# A nanobody against a Solobacterium PRD domain-containing protein

The starting design is a nanobody that rests all three CDR loops on a largely helical PRD domain-containing protein from Solobacterium. Every structure and binding outcome here is computed, and none is measured.

Target sequence: MIDKNSIIERLDILREANIISPTVRKKSELVVNRFLDISDDFDQEKMDVFCVHLAIALSRVEKGECESETDENIVAEIKKNGNYNEASKILNEIEDLFQMEIPEGEKILLLIHICNLLER

Starting nanobody, numbered sequentially rather than by an antibody scheme: QVQLVESGGGLVQAGGSLRLSCAASGSIIVILEPGWYRQAPGKERELVAAISGLGRIKYADSVKGRFTISRDNAKNTVYLQMNSLKPEDTAVYYCNFEIAYTRGGLIYADNYWGKGTPVTVSS

Co-folded model of the target and the binder:
């Protein structure tokens, strides 16, 4: 079972350091809650890593400061991952939930973390 | 770019003590959770101790009461005081820092690992 306090502490540290906005902190928690509704057997360390990367990526998207370059080999490798289709669906749901468009470079980075999280 | 420097390992007799330190340098905004891990020959790397940015501490059951983790935020340094050492504590000890940092004017986060410092506890 995931210790949600570990995740909340990370989001609060990022917020207190002004790395993420109050809006991004709220969005990040909502996404994590959605994952916890999917399953209660996610790996704690992977979830901790994911929440930090998610929050920072959403902050970059909010500011228009997005990662634009992606290694072609990384893109090809992630598309071979058995969890790629499920991860892509989850990411599309996040975009729909917040009515946002995540740039491709940010999507690839998030897909890596989501695929890793879905490995049980 | 972030760099981690470990020190304090070595050879010690059972019942002895060692103090490990790990300092982070570079373009660091905040350290989210520093920690210590170890890997004995033929075994997987395991958590030894971690201390969150808010001061919550975790220890492996095998080291509770003997090891103490602490941090100095001003120096971006984490310490592991290892008392009452046993031969079973023999391993390479690695620090890990979960860090938010800047690169090219943008903010990122990653886990950084030290190169490892060997600790040998002789009987």
């Amino acid at each position: 079972m995931i210790d949600k306090n570990s995740i909340i502490e990370r989001l609060d540290i990022l917020r207190e350091a002004n790395i993420i906005s109050p809006t991004v902190r709220k969005k990040s928690e909502l996404v994590v809650n959605r994952f916890l509704d999917i399953s209660d057997d996610f790996d704690q360390e992977k979830m901790d890593v994911f929440c930090v990367h998610l929050a920072i990526a959403l902050s970059r998207v909010e500011k228009g400061e997005c990662e634009s370059e992606t290694d072609e080999n990384i893109v090809a490798e992630i598309k071979k991952n058995g969890n790629y289709n499920e991860a892509s669906k989850i990411l599309n749901e996040i975009e729909d939930l917040f009515q946002m468009e995540i740039p491709e470079g940010e999507k690839i980075l998030l897909l890596i973390h989501i695929c890793n999280l879905l490995e049980r | 770019q972030v760099q981690l420097v470990e020190s304090g390992g070595g050879l010690v007799q059972a019942g002895g003590s060692l103090r490990l330190s790990c300092a982070a340098s570079g373009s660091i905004i905040v350290i989210l959770e520093p920690g210590w891990y170890r890997q004995a020959p033929g075994k997987e790397r395991e958590l030894v101790a971690a201390i969150s940015g808010l001061g919550r501490i975790k220890y492996a059951d095998s080291v509770k009461g003997r090891f103490t983790i602490s941090r100095d935020n001003a120096k971006n340094t984490v310490y592991l005081q290892m008392n009452s050492l046993k031969p079973e504590d023999t391993a390479v000890y690695y620090c890990n820092f979960e860090i938010a940092y800047t690169r090219g004017g943008l903010i990122y986060a990653d886990n950084y690992w030290g190169k490892g410092t060997p600790v040998t506890v002789s009987s």

In CDR1, Ile29, Val30 and Leu32 cover a hydrophobic patch formed by the target's Ile13, Leu14, Ile19 and Val52. CDR2 faces target Glu9, while the binder's Glu33 and Glu98 pair with target Arg10. CDR3 runs past target His53, Arg60, Glu65 and Glu67. Each design is made from and compared with the reference, the best design so far.

## Around the target's Glu9 and Arg10

Q: What is the predicted effect of R56D+I107V on binding?

A: Negative. In CDR2, Arg56 forms salt bridges with target Asp3 and Glu9, whereas aspartate puts a like charge beside Glu9. In CDR3, Val107 keeps the backbone hydrogen bond to target Arg60 but no longer reaches target Ile19. Either mutation could be responsible.

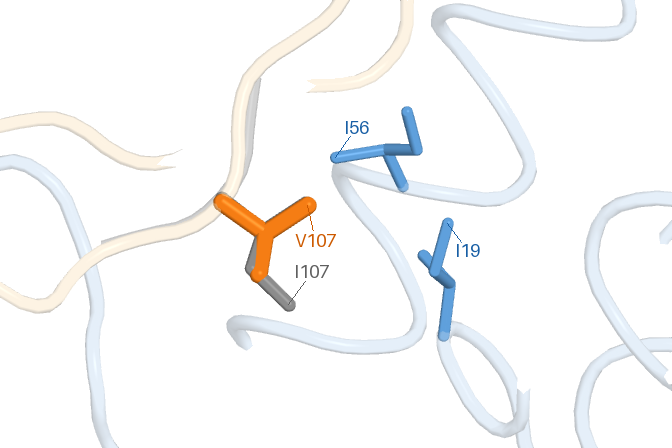
I107V near target Ile19 and Ile56, with the old side chain gray, the new one orange and target residues blue. These views use one predicted model apiece and draw its polar contacts as dashes; the text counts only contacts that most of the models share.

Q: How is the G53I variant predicted to bind compared with the reference?

A: Far more weakly. Gly53 in CDR2 only grazes target Ile13, and with isoleucine there the model cannot place the binder reliably. A branched side chain probably lacks room.

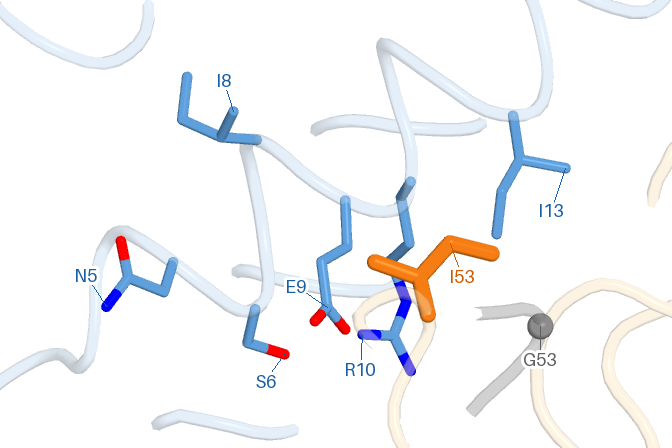
G53I laid onto the earlier pose, near target Glu9, Arg10 and Ile13.

Q: True or false: E98P is expected to cost some binding.

A: True. Glu98 in CDR3 packs against target Arg10 and forms a salt bridge with it, while proline makes no lasting contact. Binder Ile107 gains packing on target Ile56, apparently too little to compensate.

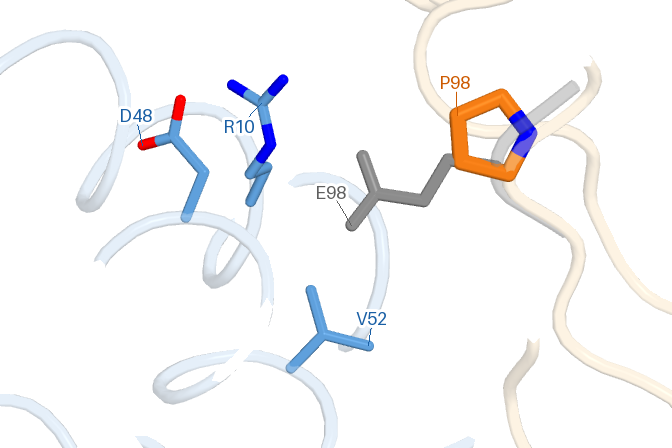
E98P with target Arg10, Asp48 and Val52.

Q: Suppose R56Y is introduced. What happens to predicted binding?

A: It drops sharply. Tyrosine merely brushes target Glu9, and arginine's salt bridges are gone. This acidic spot seems to prefer a positive charge.

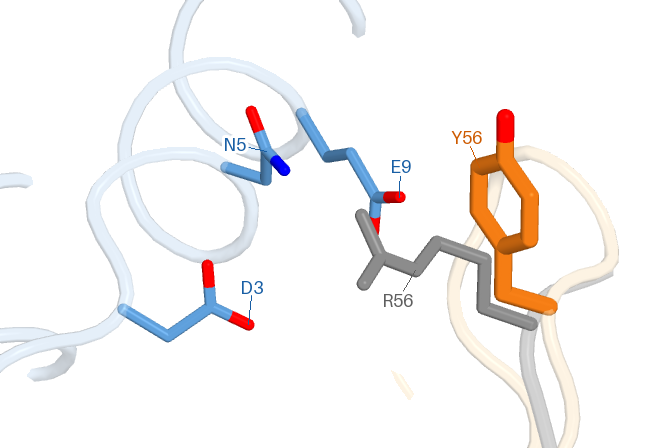
R56Y with target Asp3, Asn5 and Glu9.

Q: Does the G53Y+R56I variant hold the modelled target more tightly?

A: Seemingly not; its grip loosens greatly, and no dependable pose emerges. The pair adds a ring in place of glycine and removes the charge facing target Glu9, and their effects cannot be separated.

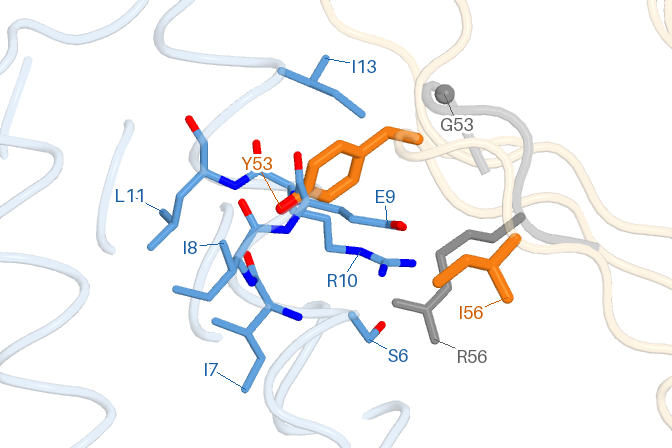
G53Y+R56I laid onto the earlier pose, near target Glu9, Arg10 and Ile13.

Q: Does L54F+R56P sacrifice predicted binding strength?

A: Yes, a great deal, and the pose is uncertain. Leu54 and Arg56 both lean on target Glu9 in the reference. Proline removes a charge and may distort CDR2, but this design cannot apportion the loss.

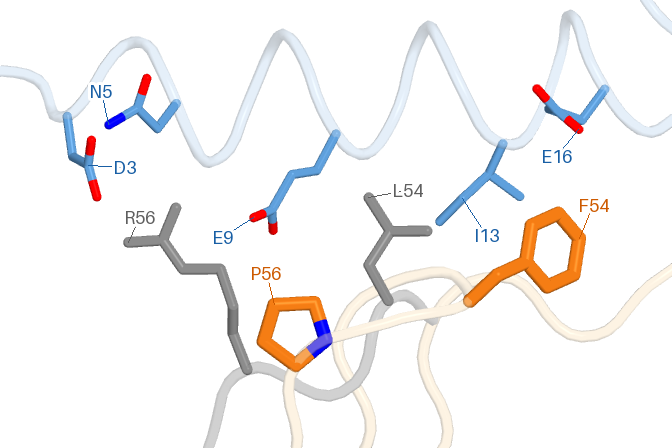
L54F+R56P with target Asp3, Glu9, Ile13 and Glu16.

Q: What effect is G53L predicted to have on binding?

A: A strongly negative one. Like isoleucine, leucine leaves the binder without a convincing pose, which suggests that the space beside target Ile13 is too tight for either shape.

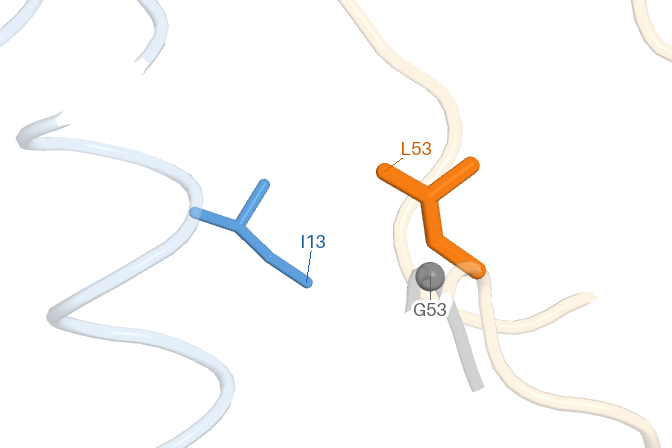
G53L beside target Ile13.

## CDR1 and its partner loops

Q: Describe the predicted binding of the I29R variant relative to the reference.

A: It binds more tightly. Arg29 keeps isoleucine's packing on target Ile19 and adds a hydrogen bond to the backbone of target Ala17, while binder Val30 also settles against Ile19. A long side chain with a polar tip may suit this edge of the patch. I29R is carried forward.

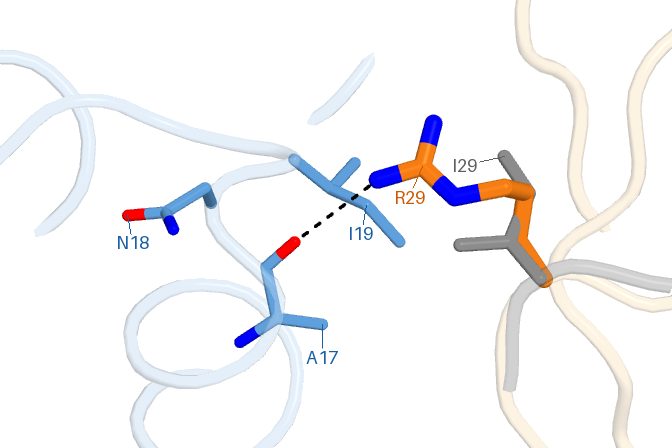
I29R with target Ala17, Asn18 and Ile19.

Q: True or false: P34S+A109G is expected to cost some binding.

A: False; it gains binding. CDR1 position 34 has no stable target contact before or after, and Gly109 in CDR3 keeps alanine's backbone hydrogen bond to target His53. Binder Arg56 even loses its packing on target Glu9, so the contacts do not explain the gain. Both mutations join the reference, with neither credited alone.

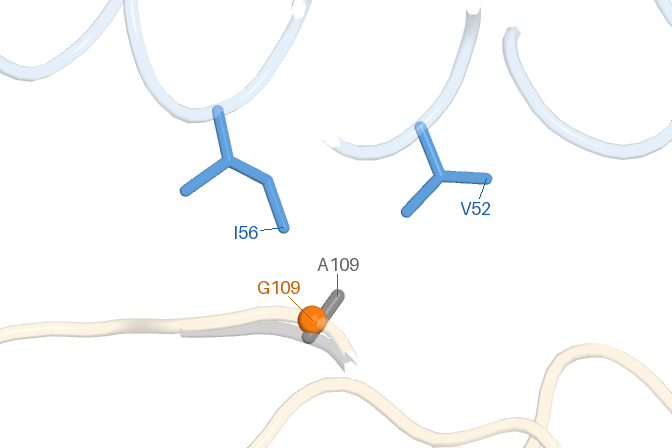
A109G with target Val52 and Ile56.

Q: If R29M+S52R is introduced, what happens to predicted binding?

A: It falls steeply. Met29 still covers target Ile19 but loses the bond to target Ala17. In CDR2, Arg52 replaces serine's hydrogen bond to target Glu9 with salt bridges to Glu9 and Asp3, yet sits close to the target's positive Arg10. Binder Arg56 also loses Asp3. Repulsion, the lost bonds or both may outweigh the new pairing.

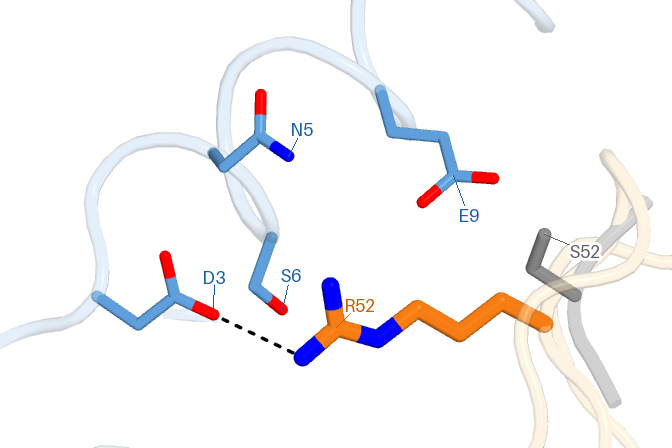
S52R with target Asp3, Ser6 and Glu9.

Q: Does the I31L variant hold the modelled target more tightly?

A: Seemingly not; its grip loosens. Either residue scarcely reaches target Ile13, but other contacts disappear: binder Arg29 with target Ala17, binder Val30 with target Ile13, and binder Tyr108 with target Arg60. Ile31 may help by shaping CDR1.

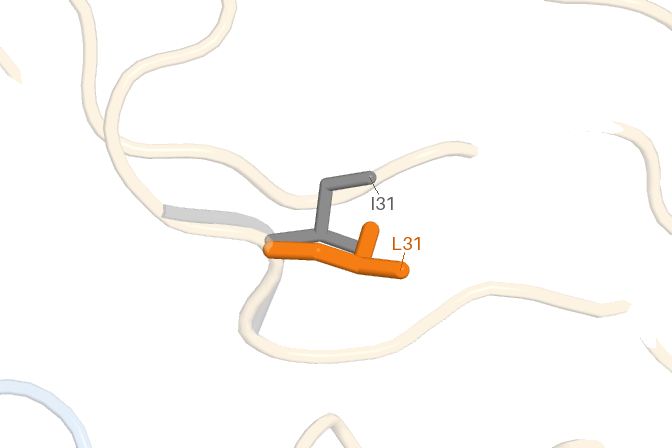
I31L, with no target residue near enough to be drawn.

## CDR3 and the hydrophobic patch

Q: Does G109M sacrifice predicted binding strength?

A: Yes, heavily. Methionine packs on target Val52 and His53, but the backbone hydrogen bond to His53 is lost, as is binder Tyr108's packing on target Arg60. The side chain probably pushes CDR3 out of place.

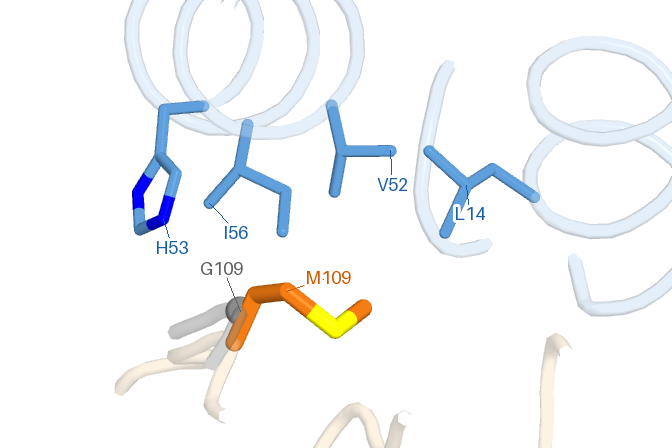
G109M with target Val52, His53 and Ile56.

Q: What is the predicted effect of Y108H?

A: Neutral. Histidine gives up tyrosine's packing on target Arg60 and Glu67 but keeps a hydrogen bond to Glu67, which also gains a salt bridge from binder Arg103. These changes may offset one another, and the reference keeps Tyr108.

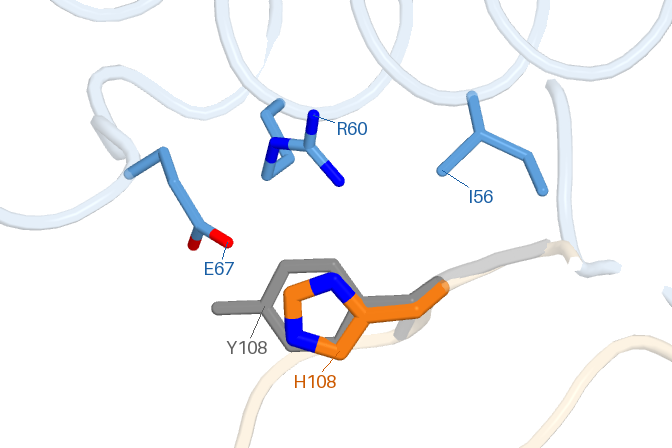
Y108H with target Ile56, Arg60 and Glu67.

Q: How is the G109E variant predicted to bind compared with the reference?

A: Far more weakly. Glutamate packs on target Val52 and His53 and hydrogen-bonds to His53, but glycine's backbone bond goes, and binder Tyr108 again leaves target Arg60. The resemblance to methionine points to size more than charge.

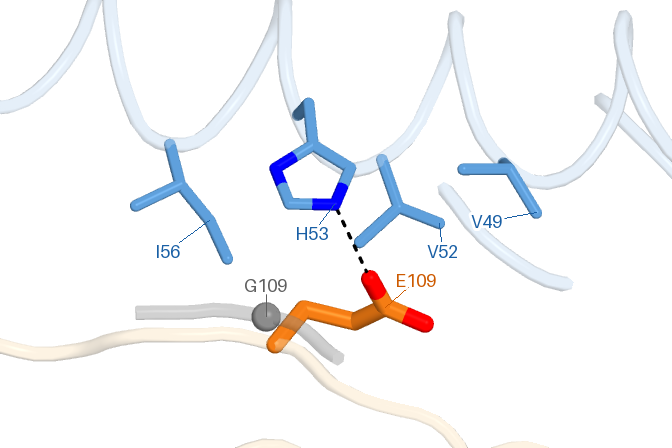
G109E with target Val49, Val52 and His53.

Q: True or false: V30L+Y108F is expected to cost some binding.

A: True. Leu30 adds target Leu14 to valine's contacts, while binder Leu32 shifts from target Ile13 to Arg10. Phe108 stays on target Arg60 but, lacking a hydroxyl, loses the hydrogen bond and its packing at target Glu67. Either mutation could account for the decline.

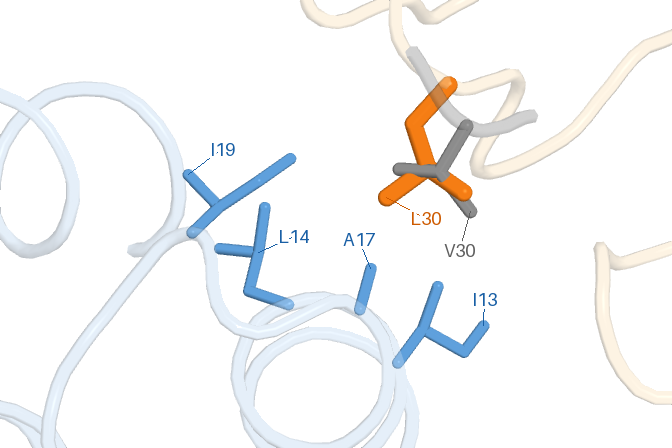
V30L with target Ile13, Leu14, Ala17 and Ile19.

## CDR2 beside the target's Ile13

Q: Suppose G53A is introduced. What happens to predicted binding?

A: It stays about level. Alanine's methyl group packs on target Ile13, apparently fitting where larger groups do not. Nearby contacts reshuffle, with binder Leu32 trading target Val52 for Arg10. Gly53 stays.

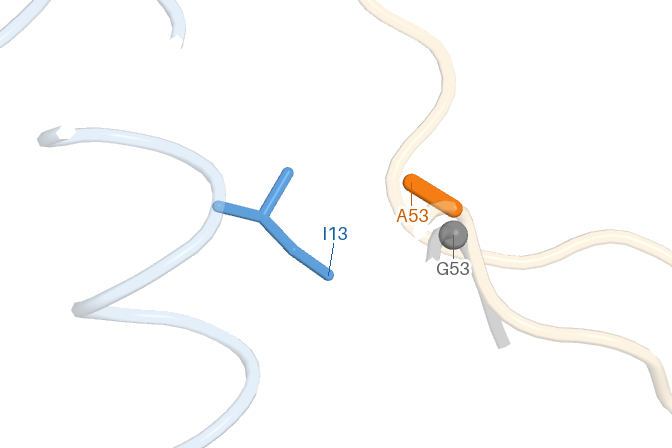
G53A beside target Ile13.

Q: Does the L54M+I107M variant hold the modelled target more tightly?

A: Seemingly not; its grip stays similar. Leu54 by now touches target Glu9 and Ile13, and methionine adds Asp12. Met107 keeps isoleucine's contacts and adds target Ile56, while binder Val30 loses target Ala17. The extra packing brings no net gain, and the reference is unchanged.

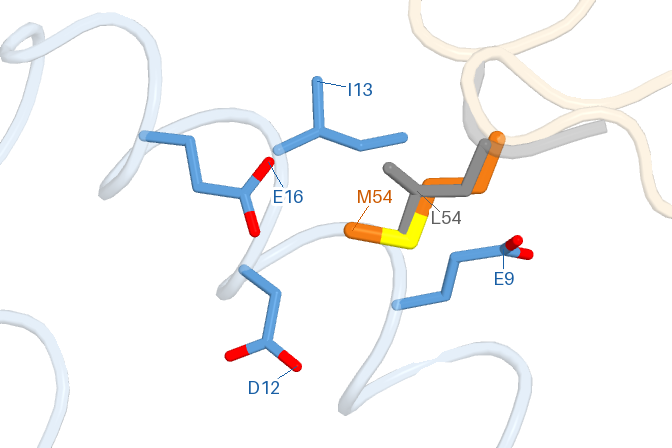
L54M with target Glu9, Asp12, Ile13 and Glu16.

Q: Does L54F sacrifice predicted binding strength?

A: No, strength improves. Phenylalanine extends leucine's packing on target Glu9 and Ile13 to Asp12 and Glu16, its broad ring probably covering the helix better. Binder Arg56 regains packing on Glu9 and loses its bridge to target Asp3. L54F is kept, and its gain suggests that proline drove the loss in L54F+R56P, though the reference has changed since.

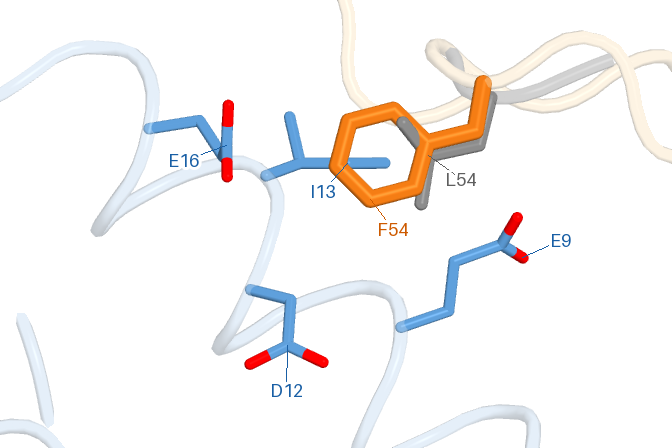
L54F with target Glu9, Asp12, Ile13 and Glu16.

## What the target wants from a binder

The best design carries I29R+P34S+L54F+A109G. It has a confidently modelled interface and is predicted to bind far better than the start.

Final sequence: QVQLVESGGGLVQAGGSLRLSCAASGSIRVILESGWYRQAPGKERELVAAISGFGRIKYADSVKGRFTISRDNAKNTVYLQMNSLKPEDTAVYYCNFEIAYTRGGLIYGDNYWGKGTPVTVSS

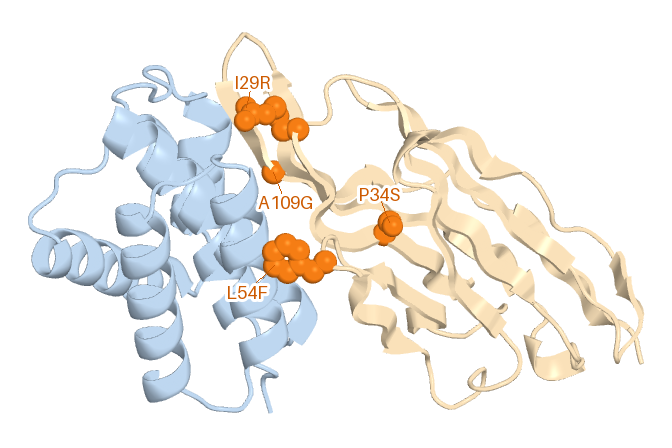
The final complex, with the target pale blue, the binder pale orange and side chains that differ from the start as orange spheres.

In CDR1, the predictions favor hydrophobic Val30 and Leu32 over the target's Ile13 patch, with Ile31 alongside. Arg29 suits the edge at target Ile19, although its hydrogen bond to Ala17 is absent from the final model. Acidic side chains at binder positions 33 and 98 meet target Arg10.

In CDR2, they favor Ser52 and Arg56 facing target Glu9, glycine or alanine at 53, and an aromatic ring at 54. The bridge to target Asp3 appears dispensable.

In CDR3, they favor Ile107 against target Ile19, a hydrogen-bonding ring at 108 for target Glu67, and a very small residue at 109 that lets the backbone reach target His53.

The changes to avoid are bulk at binder positions 53 or 109, loss of the charge at 56 or 98, and possibly arginine at 52. Added contacts seem to help only when the loops keep their fit.